Engineer: The target is a DUF2442 domain-containing protein from an unclassified Brevundimonas: MTEIRMVEARRVRALDGYRLEIVFDDDTVGVIDLTDFVGLGEVTEPLRDPAYFRRVFVEMGTPTWPNGCNIDPINAQMTMREAGTLRAVSAAV

The starting antibody Fv, with heavy (HC) and light (LC) chains each numbered sequentially, is: VH: QVQLVQSGAEVRKPGASVKVSCKASGDSFSDYFYSWVRQAPGQGLEWMGSILPIYDATAYAQKFQGRVTITADESTSTAYMELSSLRSEDTAIYYCARGKDYTVLFASWGKGTLVTVSS VL: DIQMTQSPSTLSASIGDRVTITCRASEGISDLLAWYQQKPGKAPKLLIYKASTLQSGAPSRFSGSGSGTDFTLTISSLQPDDFATYYCQQYKAQPATFGGGTKLEIK

This is the structural model for those sequences.
């Protein structure tokens, strides 16, 4: 059973194909595929535009877009770990 | 689609160091983990460490901590592995490999670099 | 570290045989398991990842199964090109670790 890790996002960067790279404050880095998230409702519809998707930033430890759409960092990290796209690294700049 | 081109074979004496290069040609360089995996003659595969060049972020197998240094040069799209304090048991083929979607998978491999350590 | 145990270490089989190779993890790795083929003098080549997903370009006679700790690579009908050593590798946790390999010899 996976223990819940209380993590915050330190950095976020948009990649091609509705993917998001997140560096977490526990010195892990991972990639999450948001294809199933984009377009689910009104708040996520703007994310279909690659130029808008790129405008993601970290607000209070949370990946966030200008319209207030956001991704739970704890759930994102768990998803990355389950998908095998999370790696532990040295403390990155 | 990516090609990983490694430097040529090396011969060293015990106690020396060796630095092996791995040039990536094709798509982007900085957004992938590059790993070093070695194989001693007649033996299996052993992961040594990895780098994510965009953050200069490294991970090393504990066995090699202190002897291996992995670096990357974004301007030449080249990853490097330097192994110091060489012993005869370090005689092996050293592969570079690129991951898939930030995983520890090894989706693309270089052809390997033979390093021979002999007295 | 997660230890990967392959069996058998050597396997002899005839062309056309159905061949299975097994891999066991020392702790649960979900489906985060890859299989590689290595021919003499060549680099390893990714065949299967996520336990059962065939890598682009790999022959359809290769299949993988398993989850948790027990995994199997199957060749449905052995061909001459399949003479090689096969390695499993877990990618759930660092360090990445490989099985000891299974050398497949043609009888």
């Amino acid at each position: 059973m996976t223990e819940i890790r209380m993590v915050e996002a330190r950095r976020v960067r948009a990649l091609d194909g509705y993917r998001l790279e997140i560096v977490f404050d526990d010195d892990t880095v991972g990639v999450i595929d948001l294809t199933d998230f984009v377009g689910l409702g009104e708040v996520t519809e703007p994310l279909r535009d690659p130029a808008y998707f790129r405008r993601v930033f970290v607000e209070m430890g949370t990946p966030t877009w200008p319209n207030g759409c956001n991704i739970d960092p704890i759930n994102a990290q768990m998803t990355m770990r389950e998908a095998g796209t999370l790696r532990a690294v040295s403390a990155a700049v | 689609q990516v090609q990983l081109v490694q430097s040529g074979a090396e011969v060293r004496k015990p106690g020396a160091s060796v630095k092996v290069s791995c040039k990536a040609s094709g798509d982007s360089f900085s957004d992938y983990f590059y790993s070093w995996v070695r194989q001693a003659p007649g033996q299996g595969l052993e992961w040594m460490g990895s780098i994510l060049p965009i953050y200069d972020a490294t991970a090393y197998a504990q066995k090699f901590q202190g002897r291996v240094t992995i670096t990357a040069d974004e301007s030449t799209s080249t990853a490097y592995m330097e192994l110091s304090s060489l012993r005869s048991e370090d005689t092996a083929i050293y592969y570079c490999a690129r991951g898939k979607d930030y995983t520890v998978l090894f989706a693309s491999w270089g052809k390997g670099t033979l390093v021979t350590v002999s007295s | 570290d997660i230890q990967m145990t392959q069996s058998p270490s050597t396997l002899s089989a005839s062309i056309g045989d159905r061949v299975t190779i097994t891999c066991r993890a020392s702790e649960g790795i979900s489906d985060l398991l890859a299989w590689y083929q290595q021919k003499p003098g060549k680099a390893p080549k990714l065949l299967i990842y996520k336990a059962s997903t065939l890598q682009s370009g790999a022959p359809s006679r290769f299949s993988g199964s398993g989850s948790g700790t027990d995994f199997t690579l199957t060749i449905s009908s052995l061909q001459p090109d399949d003479f090689a050593t096969y390695y499993c590798q877990q990618y759930k946790a660092q360090p990445a670790t490989f099985g000891g390999g299974t050398k497949l010899e043609i009888k």

Analyst: Every structure and binding effect here is a computer prediction, not a measurement.

Engineer: After HC S35A/L52M with LC K50R/Y91F, does the binder bind more or less avidly?

Analyst: Far less avidly, the predictions suggest. In the parent sequence, HC L52 rests against target V29 and LC Y91 against target G84, while the other two positions make no lasting contact. The variant has no reliable pose, so the responsible replacement is unclear.

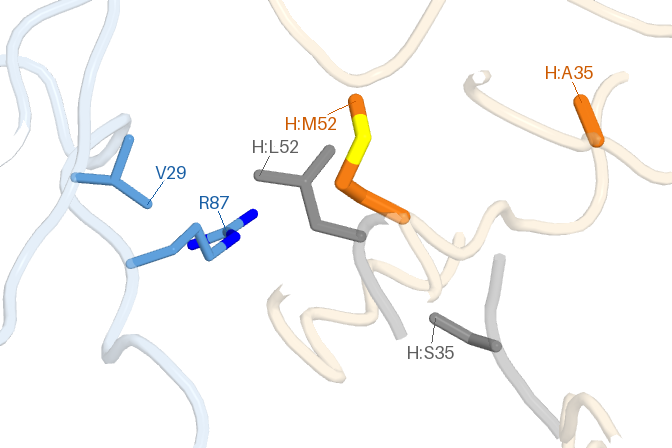
HC L52M/S35A near target V29 and R87, with old side chains gray, new ones orange and target residues blue. Here and below, any dashes link polar atoms that lie close in one sampled model; the text goes by what most predictions agree on, which may be fewer bonds.

Engineer: Is HC F33I/L52A worth synthesizing for tighter binding?

Analyst: No, it is predicted to bind much worse, with no convincing pose. HC F33 normally covers target V29, R87 and V89, and HC L52 shares V29. Shrinking both probably leaves this largely hydrophobic patch underfilled.

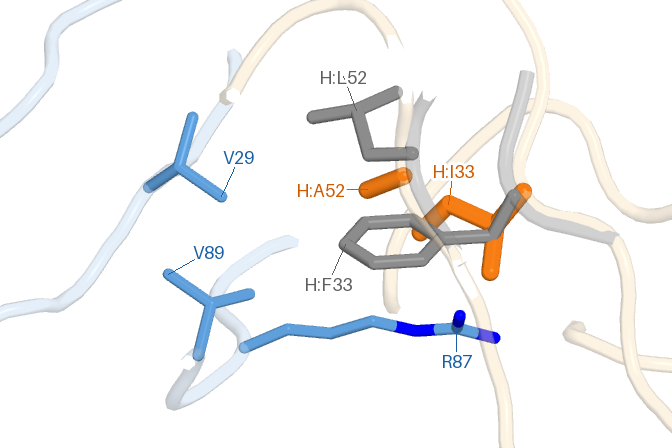
HC F33I/L52A with target V29, R87 and V89.

Engineer: Hypothetically, would HC F33D/L52D/Y55E/T58V make binding worse or better?

Analyst: Much worse, as modelled, and the placement becomes uncertain. HC Y55 ordinarily lies against target R11, E21 and V23 and hydrogen bonds to E21, while HC T58 bonds through its backbone to target S90. Three new carboxylates beside valines and a glutamate could be costly to bury.

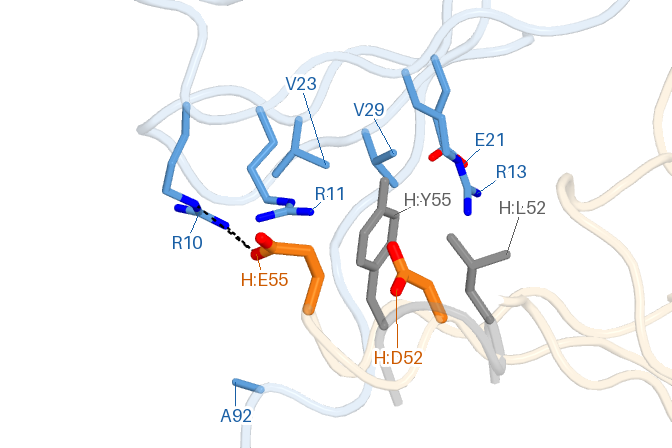
HC Y55E/L52D with target R11, E21, V23 and V29.

Engineer: What is your verdict on HC L52I/Y55L: help, hindrance or neither?

Analyst: A major predicted hindrance, leaving no dependable pose. Both stay hydrophobic, but leucine cannot supply HC Y55's hydrogen bond to target E21, and isoleucine's branching may fit target V29 differently.

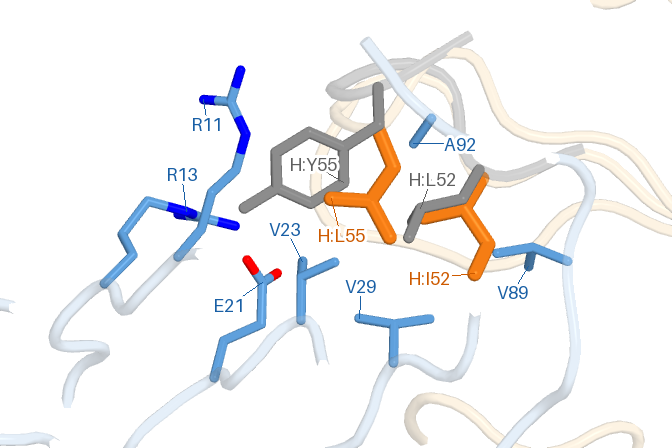
HC Y55L/L52I with target R11, E21, V23 and V29.

Engineer: With HC F33D/Y102L, is binding stronger or weaker?

Analyst: Far weaker, the prediction says, without a settled pose. HC Y102, in CDR-H3, normally hydrogen bonds to target E21, lies over V29 and V31, and reaches R87 through a backbone bond. Losing that ring along with HC F33 plausibly strips the cover from target V29.

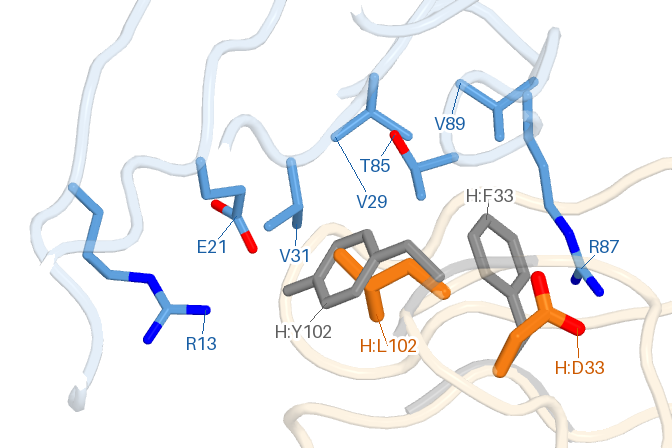
HC Y102L/F33D with target E21, V29, V31, R87 and V89.

Engineer: Would HC Y55W/T58I/V104A with LC Q94E be worth making?

Analyst: Yes, it is predicted to bind better, and it becomes the parent sequence. HC W55 keeps tyrosine's contacts, including the hydrogen bond to target E21, and HC I58 keeps the backbone bonds to target S90. LC E94 trades contact with target A88 for a salt bridge to target R87. That arginine also gains a hydrogen bond from HC S50 and a light touch from HC A104, where valine had no steady contact. Better pairing of R87 may explain the gain, but no replacement is isolated.

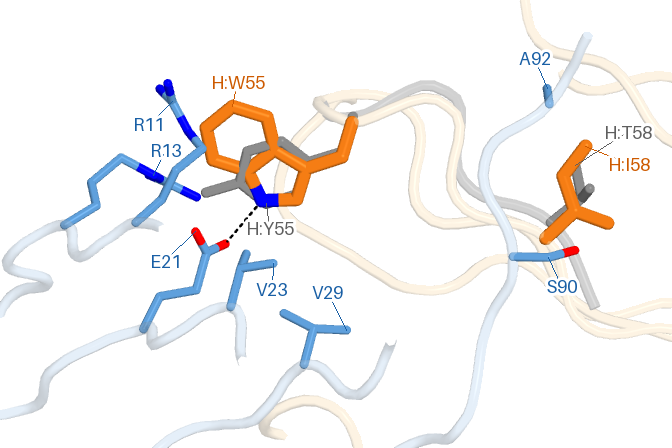
HC Y55W/T58I with target R11, E21, V23 and S90.

Engineer: Would HC D31K/D56Q/Y102G with LC L32F worsen or improve binding?

Analyst: Worsen it greatly, by prediction, with no trustworthy pose. In the parent sequence, HC D31 forms a salt bridge with target R13, which lysine would likely repel. Glycine removes the HC Y102 side chain, now hydrogen bonded to target R13 and E21. HC D56 against target A92 and LC L32 against target A83 and G84 change too, so the blame cannot be divided.

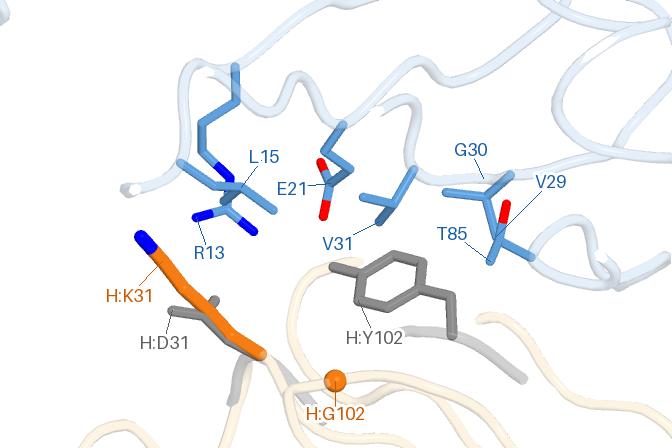
HC Y102G/D31K with target R13, E21, V29 and V31.

Engineer: Is HC F33R/Y102Q a help, a hindrance or neither?

Analyst: A large hindrance in the model, which cannot place this variant securely. Both rings on target V29 give way to flexible polar chains, and HC R33 would put positive charge near target R87, probably an unfavorable pairing.

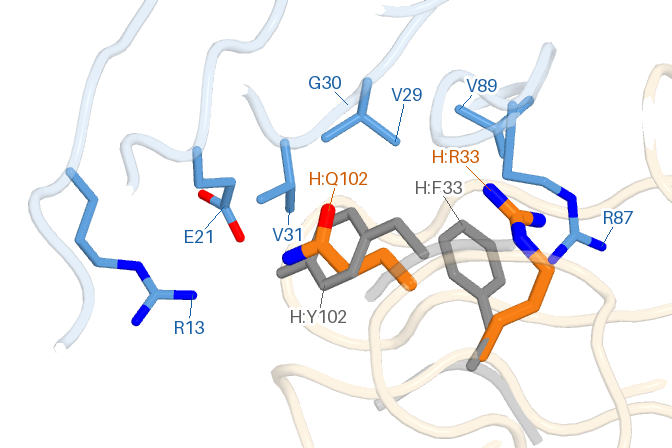
HC Y102Q/F33R with target E21, V29, R87 and V89.

Engineer: After HC L52E/D56F/D101S with LC Y91N, is binding more or less avid?

Analyst: Much less, it is predicted, and no clear pose emerges. Serine gives up HC D101's salt bridge to target R19, while HC E52 brings charge toward target V29. Either could matter, as could altering HC D56 beside target A92 or LC Y91, which only grazes target G84.

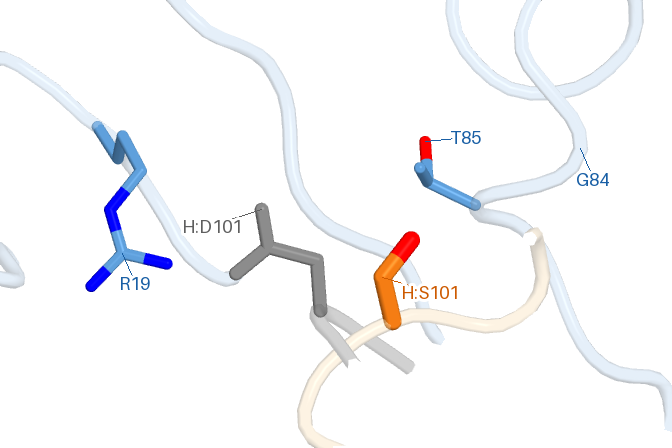
HC D101S with target R19, G84 and T85.

Engineer: Should I synthesize HC F33W with LC Y91N for tighter binding?

Analyst: No, its predicted binding is worse. HC W33 still meets target V29 but leaves R87 and V89, hydrogen bonding to E21 instead. LC N91 gains a backbone-mediated bond to target R87. The pose shifts, and although HC D31 and L52 find new contacts at target R13, the salt bridge there is lost. So are HC S50's bond to target R87 and HC L52's contact with target V29. The bigger ring may force this rearrangement, though it is not tested alone.

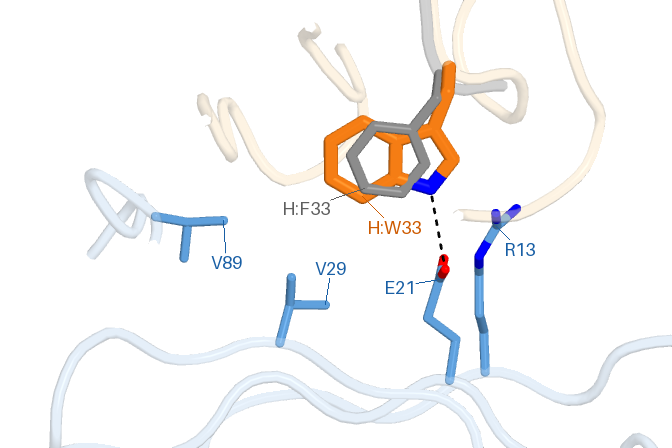
HC F33W with target R13, E21, V29 and V89.

Engineer: Suppose I make HC L52Y/Y102H: worse or better?

Analyst: Far worse, computationally, with the pose unresolved. Tyrosine may crowd the space HC L52 fills beside target V29. Histidine, shorter than HC Y102, may be unable to reach target R13 and E21 while covering the valines.

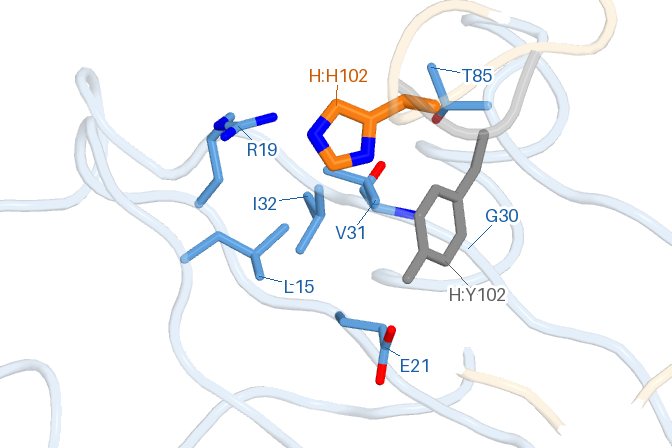
HC Y102H with target E21, G30 and V31.

Engineer: And your verdict on HC L52E alone?

Analyst: A severe hindrance, as predicted; this one replacement leaves no credible pose. Leucine offers target V29 a nonpolar surface, whereas glutamate presumably buries a charge near target E21. It could by itself account for the earlier trial containing it.

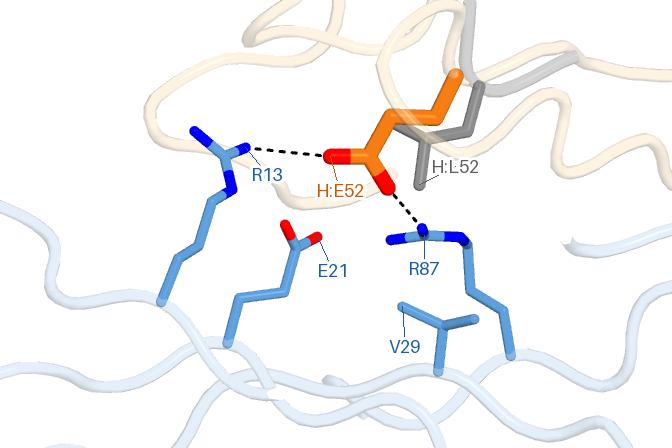
HC L52E with target R13, E21, V29 and R87.

Engineer: Does HC S35D/W55F bind more or less avidly?

Analyst: Less avidly, going by the prediction. HC D35 forms a salt bridge with target R87, which serine merely brushes. HC F55 still lies against target R11, E21 and V23, but has no donor for the hydrogen bond to E21. HC I58 also loses a backbone bond to target S90. Those losses may outweigh the new bridge.

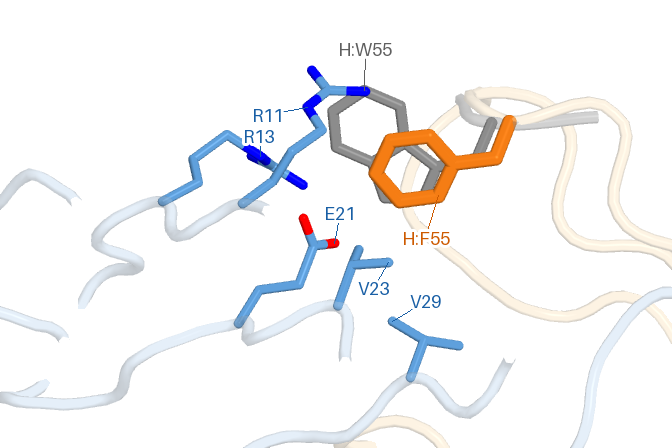
HC W55F with target R11, E21 and V23.

Engineer: Is HC S35D on its own worth synthesizing?

Analyst: Yes, it is expected to bind better, and it becomes the parent sequence. The salt bridge to target R87 forms again, while LC E94 now also presses against R87 and HC D101 against target V31. Since aspartate helps alone, the previous setback points to HC W55F, probably through its missing hydrogen bond.

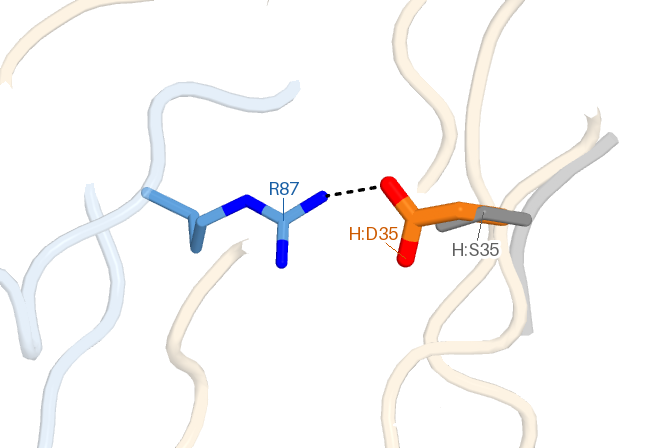
HC S35D with target R87.

Engineer: Would HC I54E/D101G/Y102T with LC Y91R make binding worse or better?

Analyst: Much worse, the model indicates, with no firm pose. CDR-H3 gives up both its salt bridge to target R19 and its ring across target E21, V29, G30 and V31, a likely cause. The other two replacements add charge where contact is faint, HC 54 by target R13 and E21, and LC 91 by target G84.

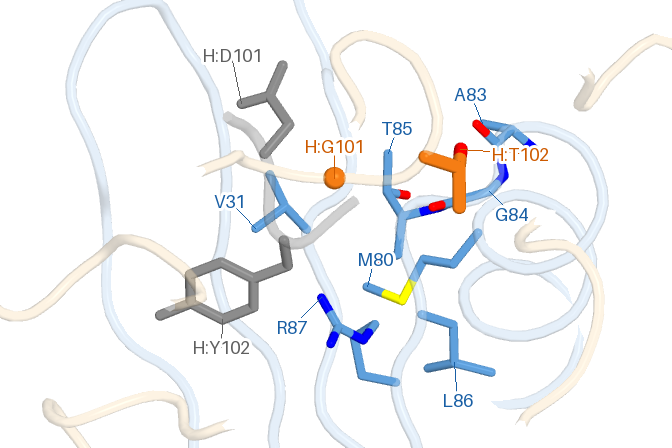
HC Y102T/D101G with target V31, T85 and R87.

Engineer: How do you judge HC I58F/K100D: help, hindrance or neither?

Analyst: A predicted help, and it is carried forward. HC F58 retains the backbone bonds to target S90 and adds packing against it. HC 100 has no steady target contact as either lysine or aspartate. Negative charge might suit this arginine-rich face, but the two effects cannot be separated.

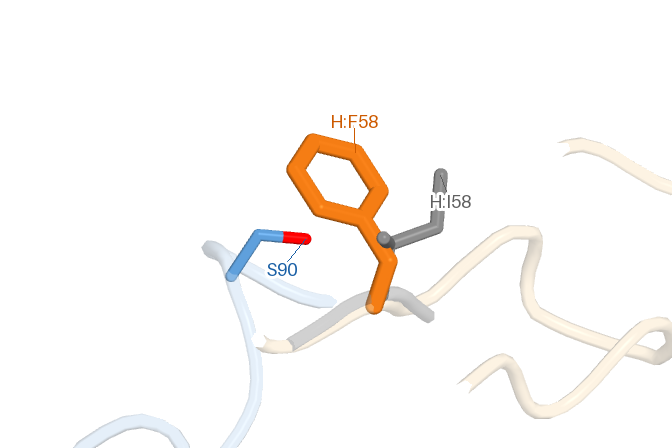
HC I58F with target S90.

Engineer: Which design is best overall?

Analyst: That one, carrying HC S35D/Y55W/T58F/K100D/V104A and LC Q94E. It is predicted to bind far better than the start, with a confidently modelled interface: VH: QVQLVQSGAEVRKPGASVKVSCKASGDSFSDYFYDWVRQAPGQGLEWMGSILPIWDAFAYAQKFQGRVTITADESTSTAYMELSSLRSEDTAIYYCARGDDYTALFASWGKGTLVTVSS VL: DIQMTQSPSTLSASIGDRVTITCRASEGISDLLAWYQQKPGKAPKLLIYKASTLQSGAPSRFSGSGSGTDFTLTISSLQPDDFATYYCQQYKAEPATFGGGTKLEIK

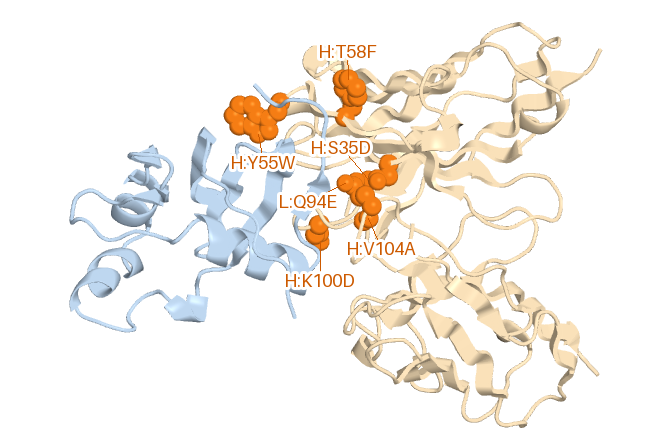
The final complex, target pale blue and binder pale orange, with side chains that differ from the start as orange spheres.

Engineer: What does this target want from a binder?

Analyst: The predictions favor a hydrophobic center bordered by acids that meet the target's arginines. HC F33, L52 and Y102 cover target V29, with the tyrosine also hydrogen bonding to target E21. HC D31 pairs with target R13 and HC D101 with target R19, while HC D35 and LC E94 share target R87, supported by HC S50. HC 55 favors a ring that can donate a hydrogen bond to target E21, such as tryptophan or tyrosine. HC 58 binds target S90 through its backbone and accommodates a bulky side chain.

Avoid an acid at HC 52, loss of the donor at HC 55, and probably positive charges facing those arginines. Every trial altering HC F33, L52 or Y102 is predicted to bind worse, though mostly in combinations, so they are safest kept.